# Designing a minibinder for a phage tail protein

How can a small helical protein hold on to a surface that mixes greasy side chains with charged ones? Burying nonpolar atoms is generally favorable, but polar groups that give up water need new partners. Here the surface belongs to a phage tail protein from Aeromonadaceae, and the binder has 94 residues. All structures and outcomes below are computed predictions, and none comes from an experiment.

Target sequence: MNVTLNSVLLPDDLVWRDEFEWAPVEQVVTPTLSGALLVEETAKPEGRPLTLSGHCSRAKVQELKVLEAQVARLMTLTLLDGVARTVMWRRPGVVAMPLIEMADPEGGDPYALTLNLTEVTP

Starting binder: SRRRRLERRESLSRIEYMLLGLVASVDKGRPLDKAMRKLNALKNAMEEFDEKFPDDNSEEFKDMYKEFKEIEPYLNKRERKHDRRGGRGDRRNR

Modelled complex:
């Protein structure tokens, strides 16, 4: 099973740092004068963040930067669980830093990579 | 602990991609000084891993270290030849 963002093949060892930091239900609790609680809940239909971090080649960063440059693009993210998710960038969407600073970098050079995405309904 | 497992995974991923970059550089015949910088950075990252996770028995790390040990003497031999070609070993003729 491949990890992909549209047709771009991603490293299969990216970590979804915020996988469990989002709740599908919003809750507001208001104390009342009687001491009872007023509890109001609503579903969140979209907006689940996916902050993916790991490493990749400079060439892969360049591929992702081309994709990042497109305005308002809906994309399909497939992770190792095989679930296809509709996502958009949370900008800046592609954050990359070289692991070894070189004046003349090449496509195979290693970069630390962070992808900032959010799940949306199509 | 969860934090330690995450640090271990991140370190192994970093080492993997540093190794891939070094291999690509060697395969393309990139300048020796740049290949040596990548070799030394990789060596340091592997030493840091060994220090931080001394009882780690990961086949992944062992495989990467084995590949590093195949590349290291090749580059060291080429660095030695480069220095001799530069005339450093025979200054009596000047």
């Amino acid at each position: 099973m491949n990890v992909t963002l549209n047709s771009v093949l991603l490293p299969d060892d990216l970590v979804w740092r915020d996988e469990f930091e989002w709740a599908p239900v919003e809750q507001v609790v208001t104390p009342t004068l009687s001491g009872a609680l007023l509890v109001e809940e609503t579903a969140k239909p979209e907006g689940r963040p996916l902050t993916l971090s790991g490493h990749c080649s400079r060439a892969k960063v360049q591929e992702l930067k081309v994709l990042e440059a497109q305005v308002a693009r809906l994309m399909t993210l497939t992770l190792l669980d095989g679930v296809a998710r509709t996502v958009m960038w949370r900008r800046p969407g592609v954050v990359a830093m070289p692991l070894i600073e070189m004046a003349d970098p090449e496509g195979g050079d290693p970069y630390a990579l962070t992808l900032n995405l959010t799940e949306v309904t199509p | 602990s969860r934090r330690r497992r995450l640090e271990r995974r991140e370190s192994l991923s970093r080492i993997e991609y540093m190794l891939l970059g070094l291999v690509a550089s060697v395969d393309k015949g990139r300048p020796l000084d740049k290949a040596m910088r990548k070799l030394n950075a990789l060596k340091n990252a592997m030493e840091e891993f060994d220090e931080k996770f001394p009882d780690d028995n990961s086949e992944e790390f062992k495989d990467m270290y084995k590949e590093f040990k195949e590349i290291e003497p090749y580059l060291n031999k080429r660095e030695r030849k480069h220095d001799r070609r530069g005339g450093r070993g025979d200054r009596r003729n000047r």

The binder's first helix lies along the target's Asp13, His55 and Leu99. Its second helix and the preceding loop face the target's stretch from Ile100 to Asp109. Each trial makes several substitutions in the binder and is compared with the reference, the highest-ranking design up to that point. Because substitutions come together, explanations are inferences.

## Trial 1

Q: What do E10H, S13L, G21Q and R30Y do to the starting design?

A: Predicted binding is far weaker. No reliable pose emerges, so the new contacts are unknown. Plausible costs are the hydrogen bonds from binder Glu10 and Ser13 to target His55, Ser13's bond to target Asp13, and binder Arg30's salt bridge to target Glu106.

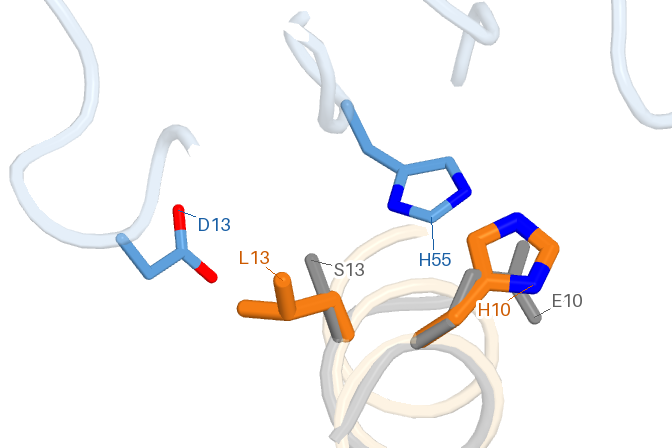
E10H and S13L, laid onto the reference pose near target Asp13 and His55, with old side chains gray, new ones orange and target residues blue. Throughout, dashed lines are the polar contacts of just the one model drawn; the text goes by what most predictions agree on, which may be fewer bonds.

## Trial 2

Q: How does the binder fare with R14T, Y17T, S25H and K38Q?

A: It ranks lower. Binder Thr14 hydrogen-bonds to target His55 but no longer covers Leu99, while Thr17 trades target Pro11 for Pro110. His25 loses a hydrogen bond to target Glu106, and Gln38 gives up salt bridges to Glu106 and Asp109. Weaker pairing with this acidic loop may contribute.

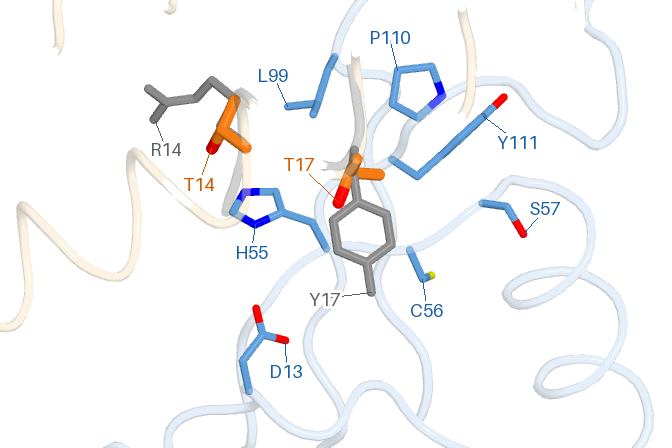
Y17T and R14T near target His55, Cys56, Leu99 and Pro110.

## Trial 3

Q: What follows from E10L, R14K and K34R?

A: The variant ranks higher and becomes the reference. On the first helix, Leu10 exchanges a hydrogen bond to target His55 for packing against Val15 and Ser53, and Lys14 adds a backbone hydrogen bond with His55. On the second, Arg34 extends lysine's salt bridge with target Asp104 to Glu106 and Asp109, and bonds to the Asp104 backbone. Arginine's broad, charged tip likely suits such clustered acids.

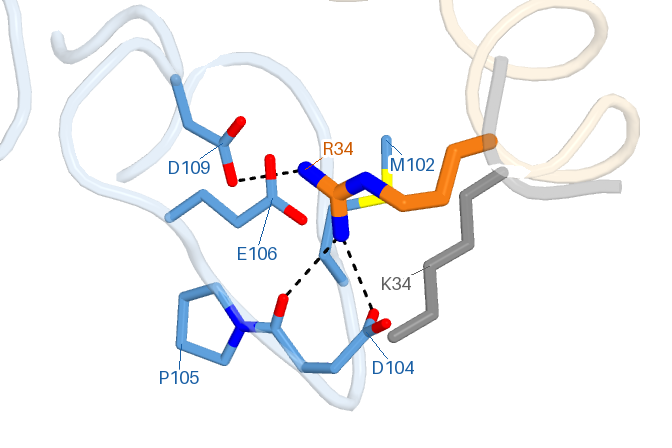
K34R beside target Met102, Asp104, Glu106 and Asp109.

## Trial 4

Q: What is the effect of M18F, R34Y and K38N?

A: These substitutions are expected to reduce affinity. Binder Phe18 gains contact with target Pro110, and Tyr34 hydrogen-bonds to Asp109, but the salt bridges from positions 34 and 38 disappear. The added aromatic surface apparently fails to make up for the missing charge.

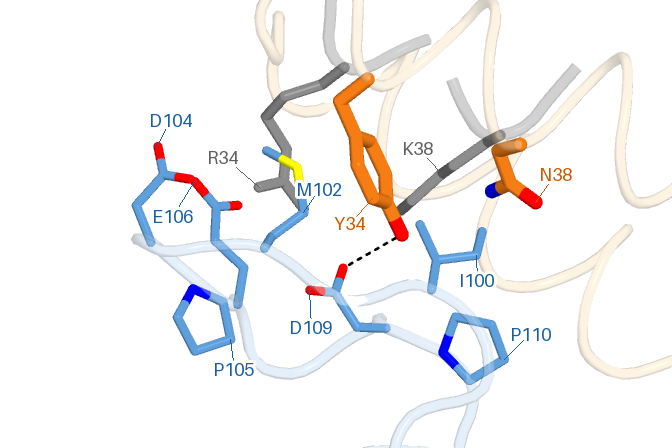
R34Y and K38N near target Ile100, Met102 and Asp109.

## Trial 5

Q: Where do R9I, A24E, R37K and K38Y place the design?

A: It ranks higher, and all four carry forward. Binder Tyr38 keeps contact with target Ile100 and Met102, adds Pro110, and replaces the salt bridge to Asp109 with a hydrogen bond. A ring tipped with a hydroxyl seems well matched to a nonpolar patch with an acidic edge. Binder Lys37 stays against Met102 but loses a bond to the target's Glu101 backbone. Ile9 only grazes target Val15, and Glu24 has no lasting partner.

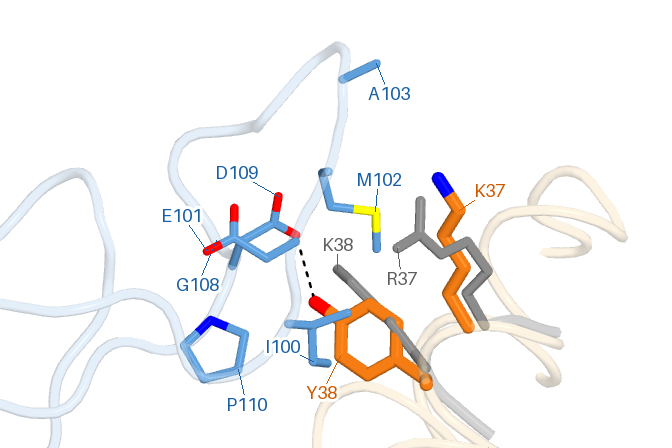
K38Y and R37K near target Ile100, Glu101, Met102, Asp109 and Pro110.

## Trial 6

Q: How do L6Q, Y17I and R30K change the prediction?

A: Predicted binding is stronger, making this the new reference. Binder Ile17 gives up tyrosine's hydrogen bond to the target's His55 backbone but nestles against His55, Cys56 and now Pro110, perhaps a closer nonpolar fit. Gln6 retains target Val15 and adds a bond to the target's Arg17 backbone. Lys30 preserves the salt bridge to target Glu106, and binder Ser13 regains its bond to target Asp13, lost in trial 5.

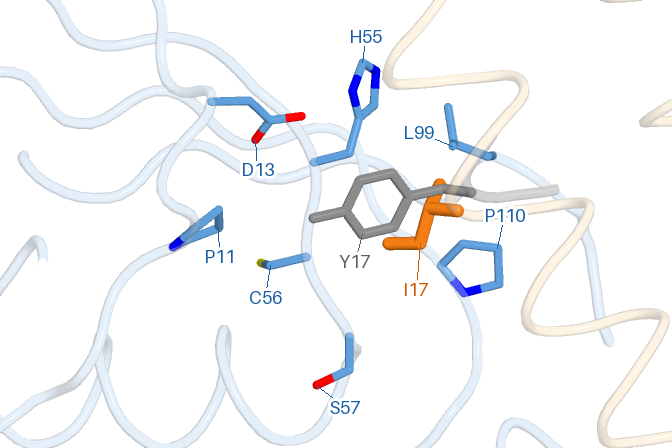
Y17I among target His55, Cys56 and Pro110.

## Trial 7

Q: What happens with L10F, M18Q and R34S?

A: The design ranks far lower and cannot be placed dependably on the target. Binder Phe10 may crowd target Val15 and Ser53, Gln18 brings a polar group to where methionine meets Leu99 and Ile100, and Ser34 cannot form salt bridges. Any of these could matter.

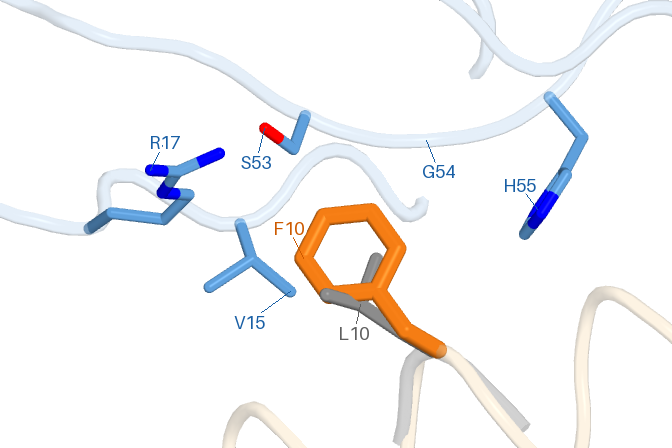
L10F, laid onto the reference pose near target Val15 and Ser53.

## Trial 8

Q: What comes of I9V, L10N, I17V and R34E?

A: They are expected to reduce affinity sharply. Both valines keep their predecessors' partners, but binder Asn10 loses target Val15 and Ser53. Glu34 retains only target Met102 and brings negative charge toward the acidic loop. Positions 10 and 34 are therefore the likelier causes.

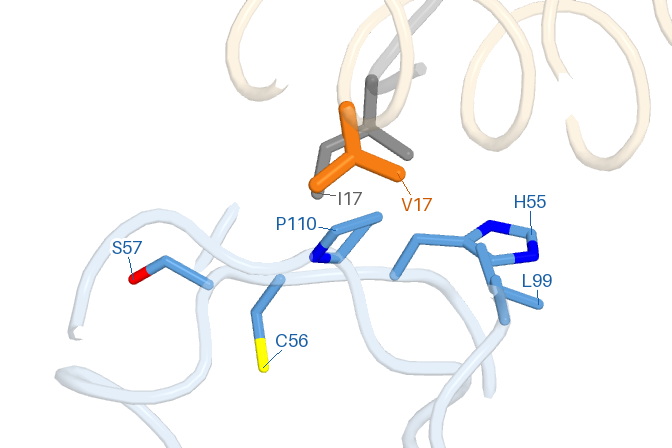
I17V beside target His55, Cys56 and Pro110.

## Trial 9

Q: How does the reference respond to K14Q, I17Q and Y38L?

A: Predicted binding is much weaker, and the binder's placement is uncertain. Gln17 puts an amide where isoleucine meets target Cys56 and Pro110, Gln14 shortens the side chain that reaches target Leu99, and Leu38 has no hydroxyl to offer target Asp109.

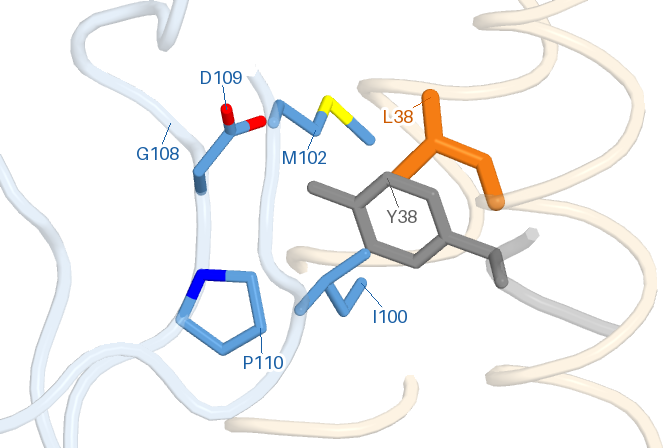
Y38L near target Ile100, Met102, Asp109 and Pro110.

## Trial 10

Q: What do Q6R, K30R and R34K do together?

A: The variant ranks lower. Binder Arg30 takes over the links to target Glu106, Asp109 and the Asp104 backbone, while Lys34 pairs with the Asp104 side chain. Arginine may serve better on the helix than in the loop. However, binder Arg6 also brings positive charge near target Arg17, so repulsion could be responsible.

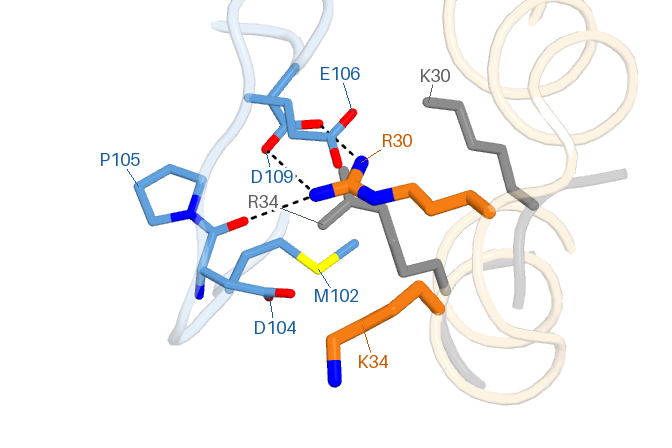
R34K and K30R near target Asp104, Glu106 and Asp109.

## Trial 11

Q: What is predicted for S13T, R34N and Y38N?

A: Binding is predicted to be far weaker, with no trustworthy arrangement of the complex. The short, neutral asparagines probably cannot replace the long side chains spanning target Met102 and Asp109. Binder Thr13 keeps a hydroxyl, but the effect of its added methyl is unknown.

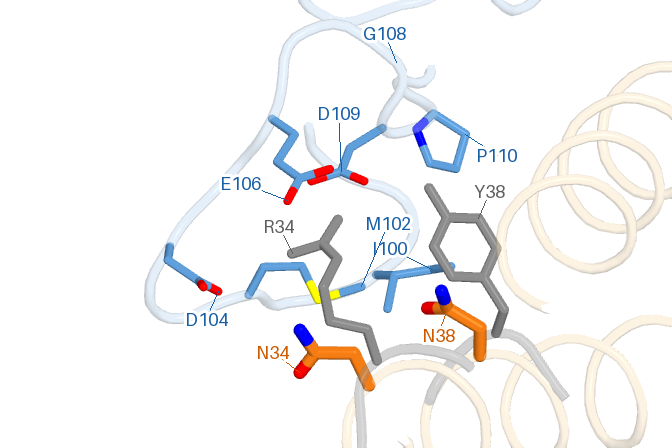
R34N and Y38N, laid onto the reference pose near target Ile100, Met102, Glu106 and Asp109.

## Trial 12

Q: How do L10M, K14R, I17L and M18Y fare?

A: This combination ranks far lower. Binder Met10 shifts from target Val15 toward Gly54 and His55. Arg14 and Leu17 keep the same partners, and Tyr18 adds target Pro110. The contacts hardly explain so large a drop, though poorer shape matching is possible.

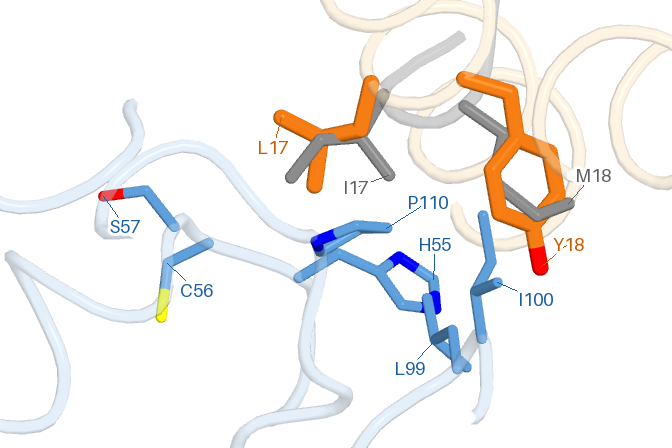
I17L and M18Y near target His55, Cys56, Leu99, Ile100 and Pro110.

## Trial 13

Q: What results from R2N, L10E and R34K?

A: Predicted binding is weaker. Binder Asn2 loses the hydrogen bond to the target's Arg17 backbone. Glu10 bonds to target Ser53 but sets a charge beside nonpolar Val15. Lys34 keeps the salt bridges to target Glu106 and Asp109 without the Asp104 backbone bond, suggesting that arginine supplies more than charge.

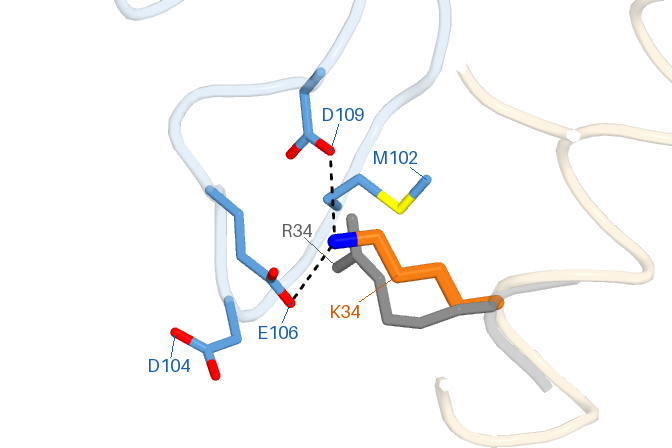
R34K beside target Met102, Asp104, Glu106 and Asp109.

## Trial 14

Q: What about R2K, L10H, K14N and A41I?

A: The design ranks much lower. Binder His10 leaves target Val15 and Ser53, and Asn14 bonds to His55 but loses Leu99. Binder Gln6 and Ile9 also release Val15, suggesting that the first helix loosens. Lys2 switches to a salt bridge with target Glu21, while Ile41, like alanine, rests against target Ile100.

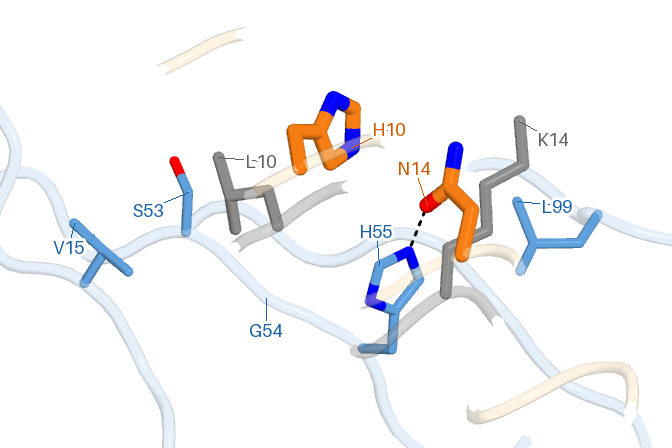
K14N and L10H near target Val15, Ser53, His55 and Leu99.

## Trial 15

Q: What effect do Q6F, K14Y and Y38E have?

A: A large reduction in affinity is expected. Binder Phe6 lies against target Val15 and Arg17 without glutamine's hydrogen bond, and Tyr14 keeps His55 and Leu99. Glu38 loses target Pro110 and places a carboxylate near Asp109, making repulsion a plausible cause.

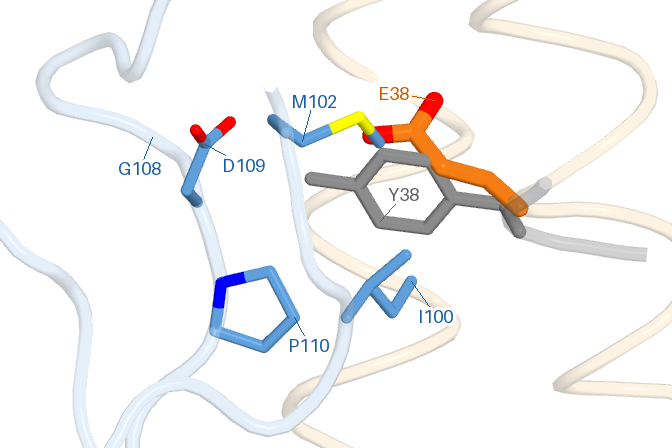
Y38E near target Ile100, Met102, Asp109 and Pro110.

## Trial 16

Q: Where do R2I, Q6M, M18L and V26I leave the design?

A: Its rank is essentially unchanged, and the reference stays. Binder positions 2 and 6 lose their bonds to the target's Arg17 backbone, although Met6 lies against Val15 and Arg17. Leu18 retains target Leu99 and Ile100, and Ile26 makes no persistent contact. Those backbone bonds seem replaceable, perhaps helped by a new salt bridge from binder Arg3 to target Glu21.

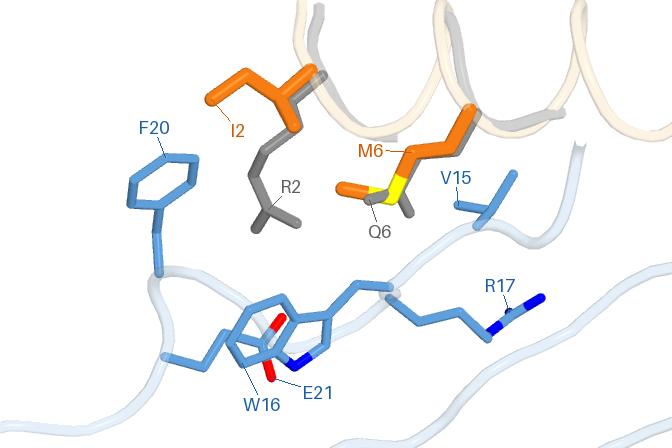
Q6M and R2I near target Val15, Arg17 and Glu21.

## Trial 17

Q: How does the binder do with R2K, Q6Y and L10S?

A: It ranks lower. Binder Lys2 only brushes target Arg17, and Tyr6 spreads over Val15, Arg17 and Ser53. Small, polar Ser10 leaves Val15 and Ser53, while binder Ile9 also loses Val15. Since trial 16 tolerates changes at positions 2 and 6, losing leucine is the likelier cost.

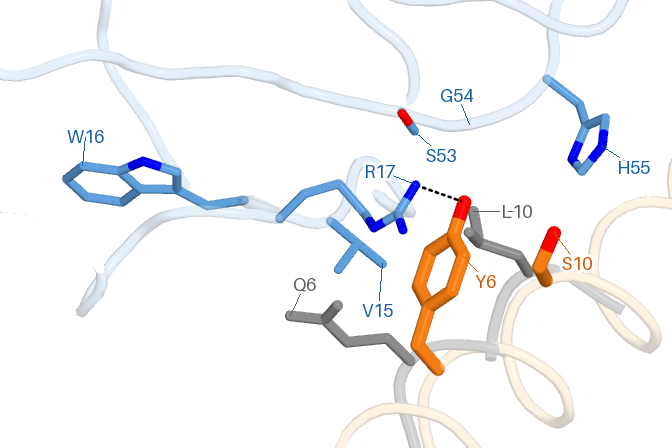
Q6Y and L10S near target Val15, Arg17 and Ser53.

## Trial 18

Q: What follows from Q6V, E16Y and Y38V?

A: Predicted binding is far weaker, and no convincing pose is found. Binder Tyr16 removes a negative charge near target Asp13, which could help in principle. Val6 lacks glutamine's amide, however, and Val38 is probably too short to reach target Pro110 and cannot hydrogen-bond to Asp109 through its side chain.

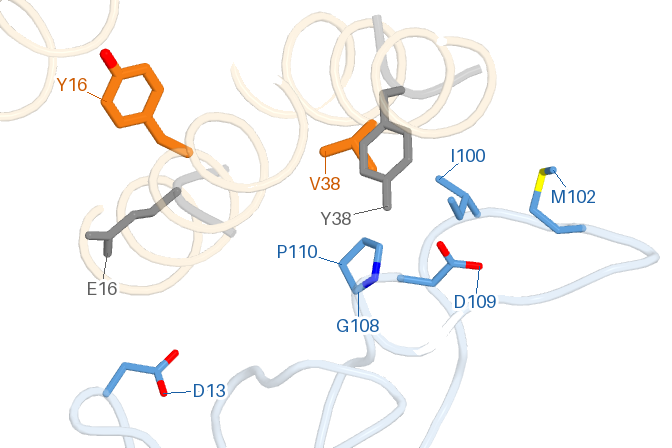
Y38V and E16Y near target Asp13, Ile100, Asp109 and Pro110.

## The final design

The best design is that of trial 6, which also carries the substitutions of trials 3 and 5. It ranks far higher than the start, and its interface is predicted with confidence.

Final binder: SRRRRQERILSLSKIEIMLLGLVESVDKGKPLDRAMKYLNALKNAMEEFDEKFPDDNSEEFKDMYKEFKEIEPYLNKRERKHDRRGGRGDRRNR

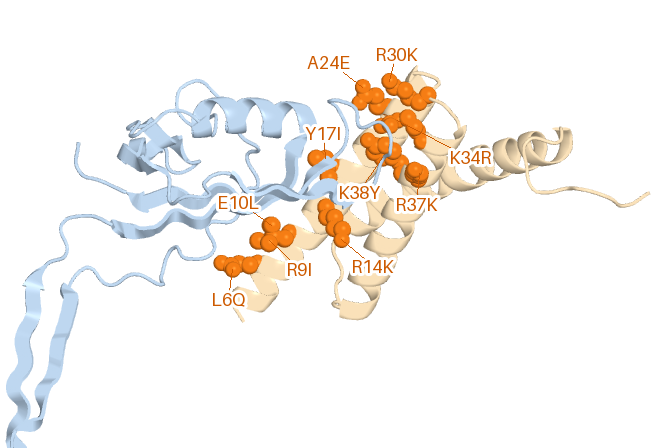
The final complex, with the target pale blue, the binder pale orange and side chains that differ from the start as orange spheres.

## What this target wants

On the binder's first helix, the predictions favor medium-sized nonpolar side chains: Leu10 against target Val15 and Ser53, Ile17 against His55, Cys56 and Pro110, and methionine or leucine at 18 against Leu99 and Ile100. Between them, binder Ser13 hydrogen-bonds to target Asp13 and His55, and long Lys14 reaches across His55 and Leu99. Positions 2 and 6 appear more tolerant.

On the second helix, they favor Arg34 facing the target's acidic loop, supported by binder Lys30 at Glu106. Binder Tyr38 covers target Ile100, Met102 and Pro110 while bonding to Asp109.

The predictions argue against acidic or short side chains at binder positions 34 and 38, polar ones at 10 and 17, and aromatic ones at 18. No substitution is tested alone, so these preferences remain inferences from combinations.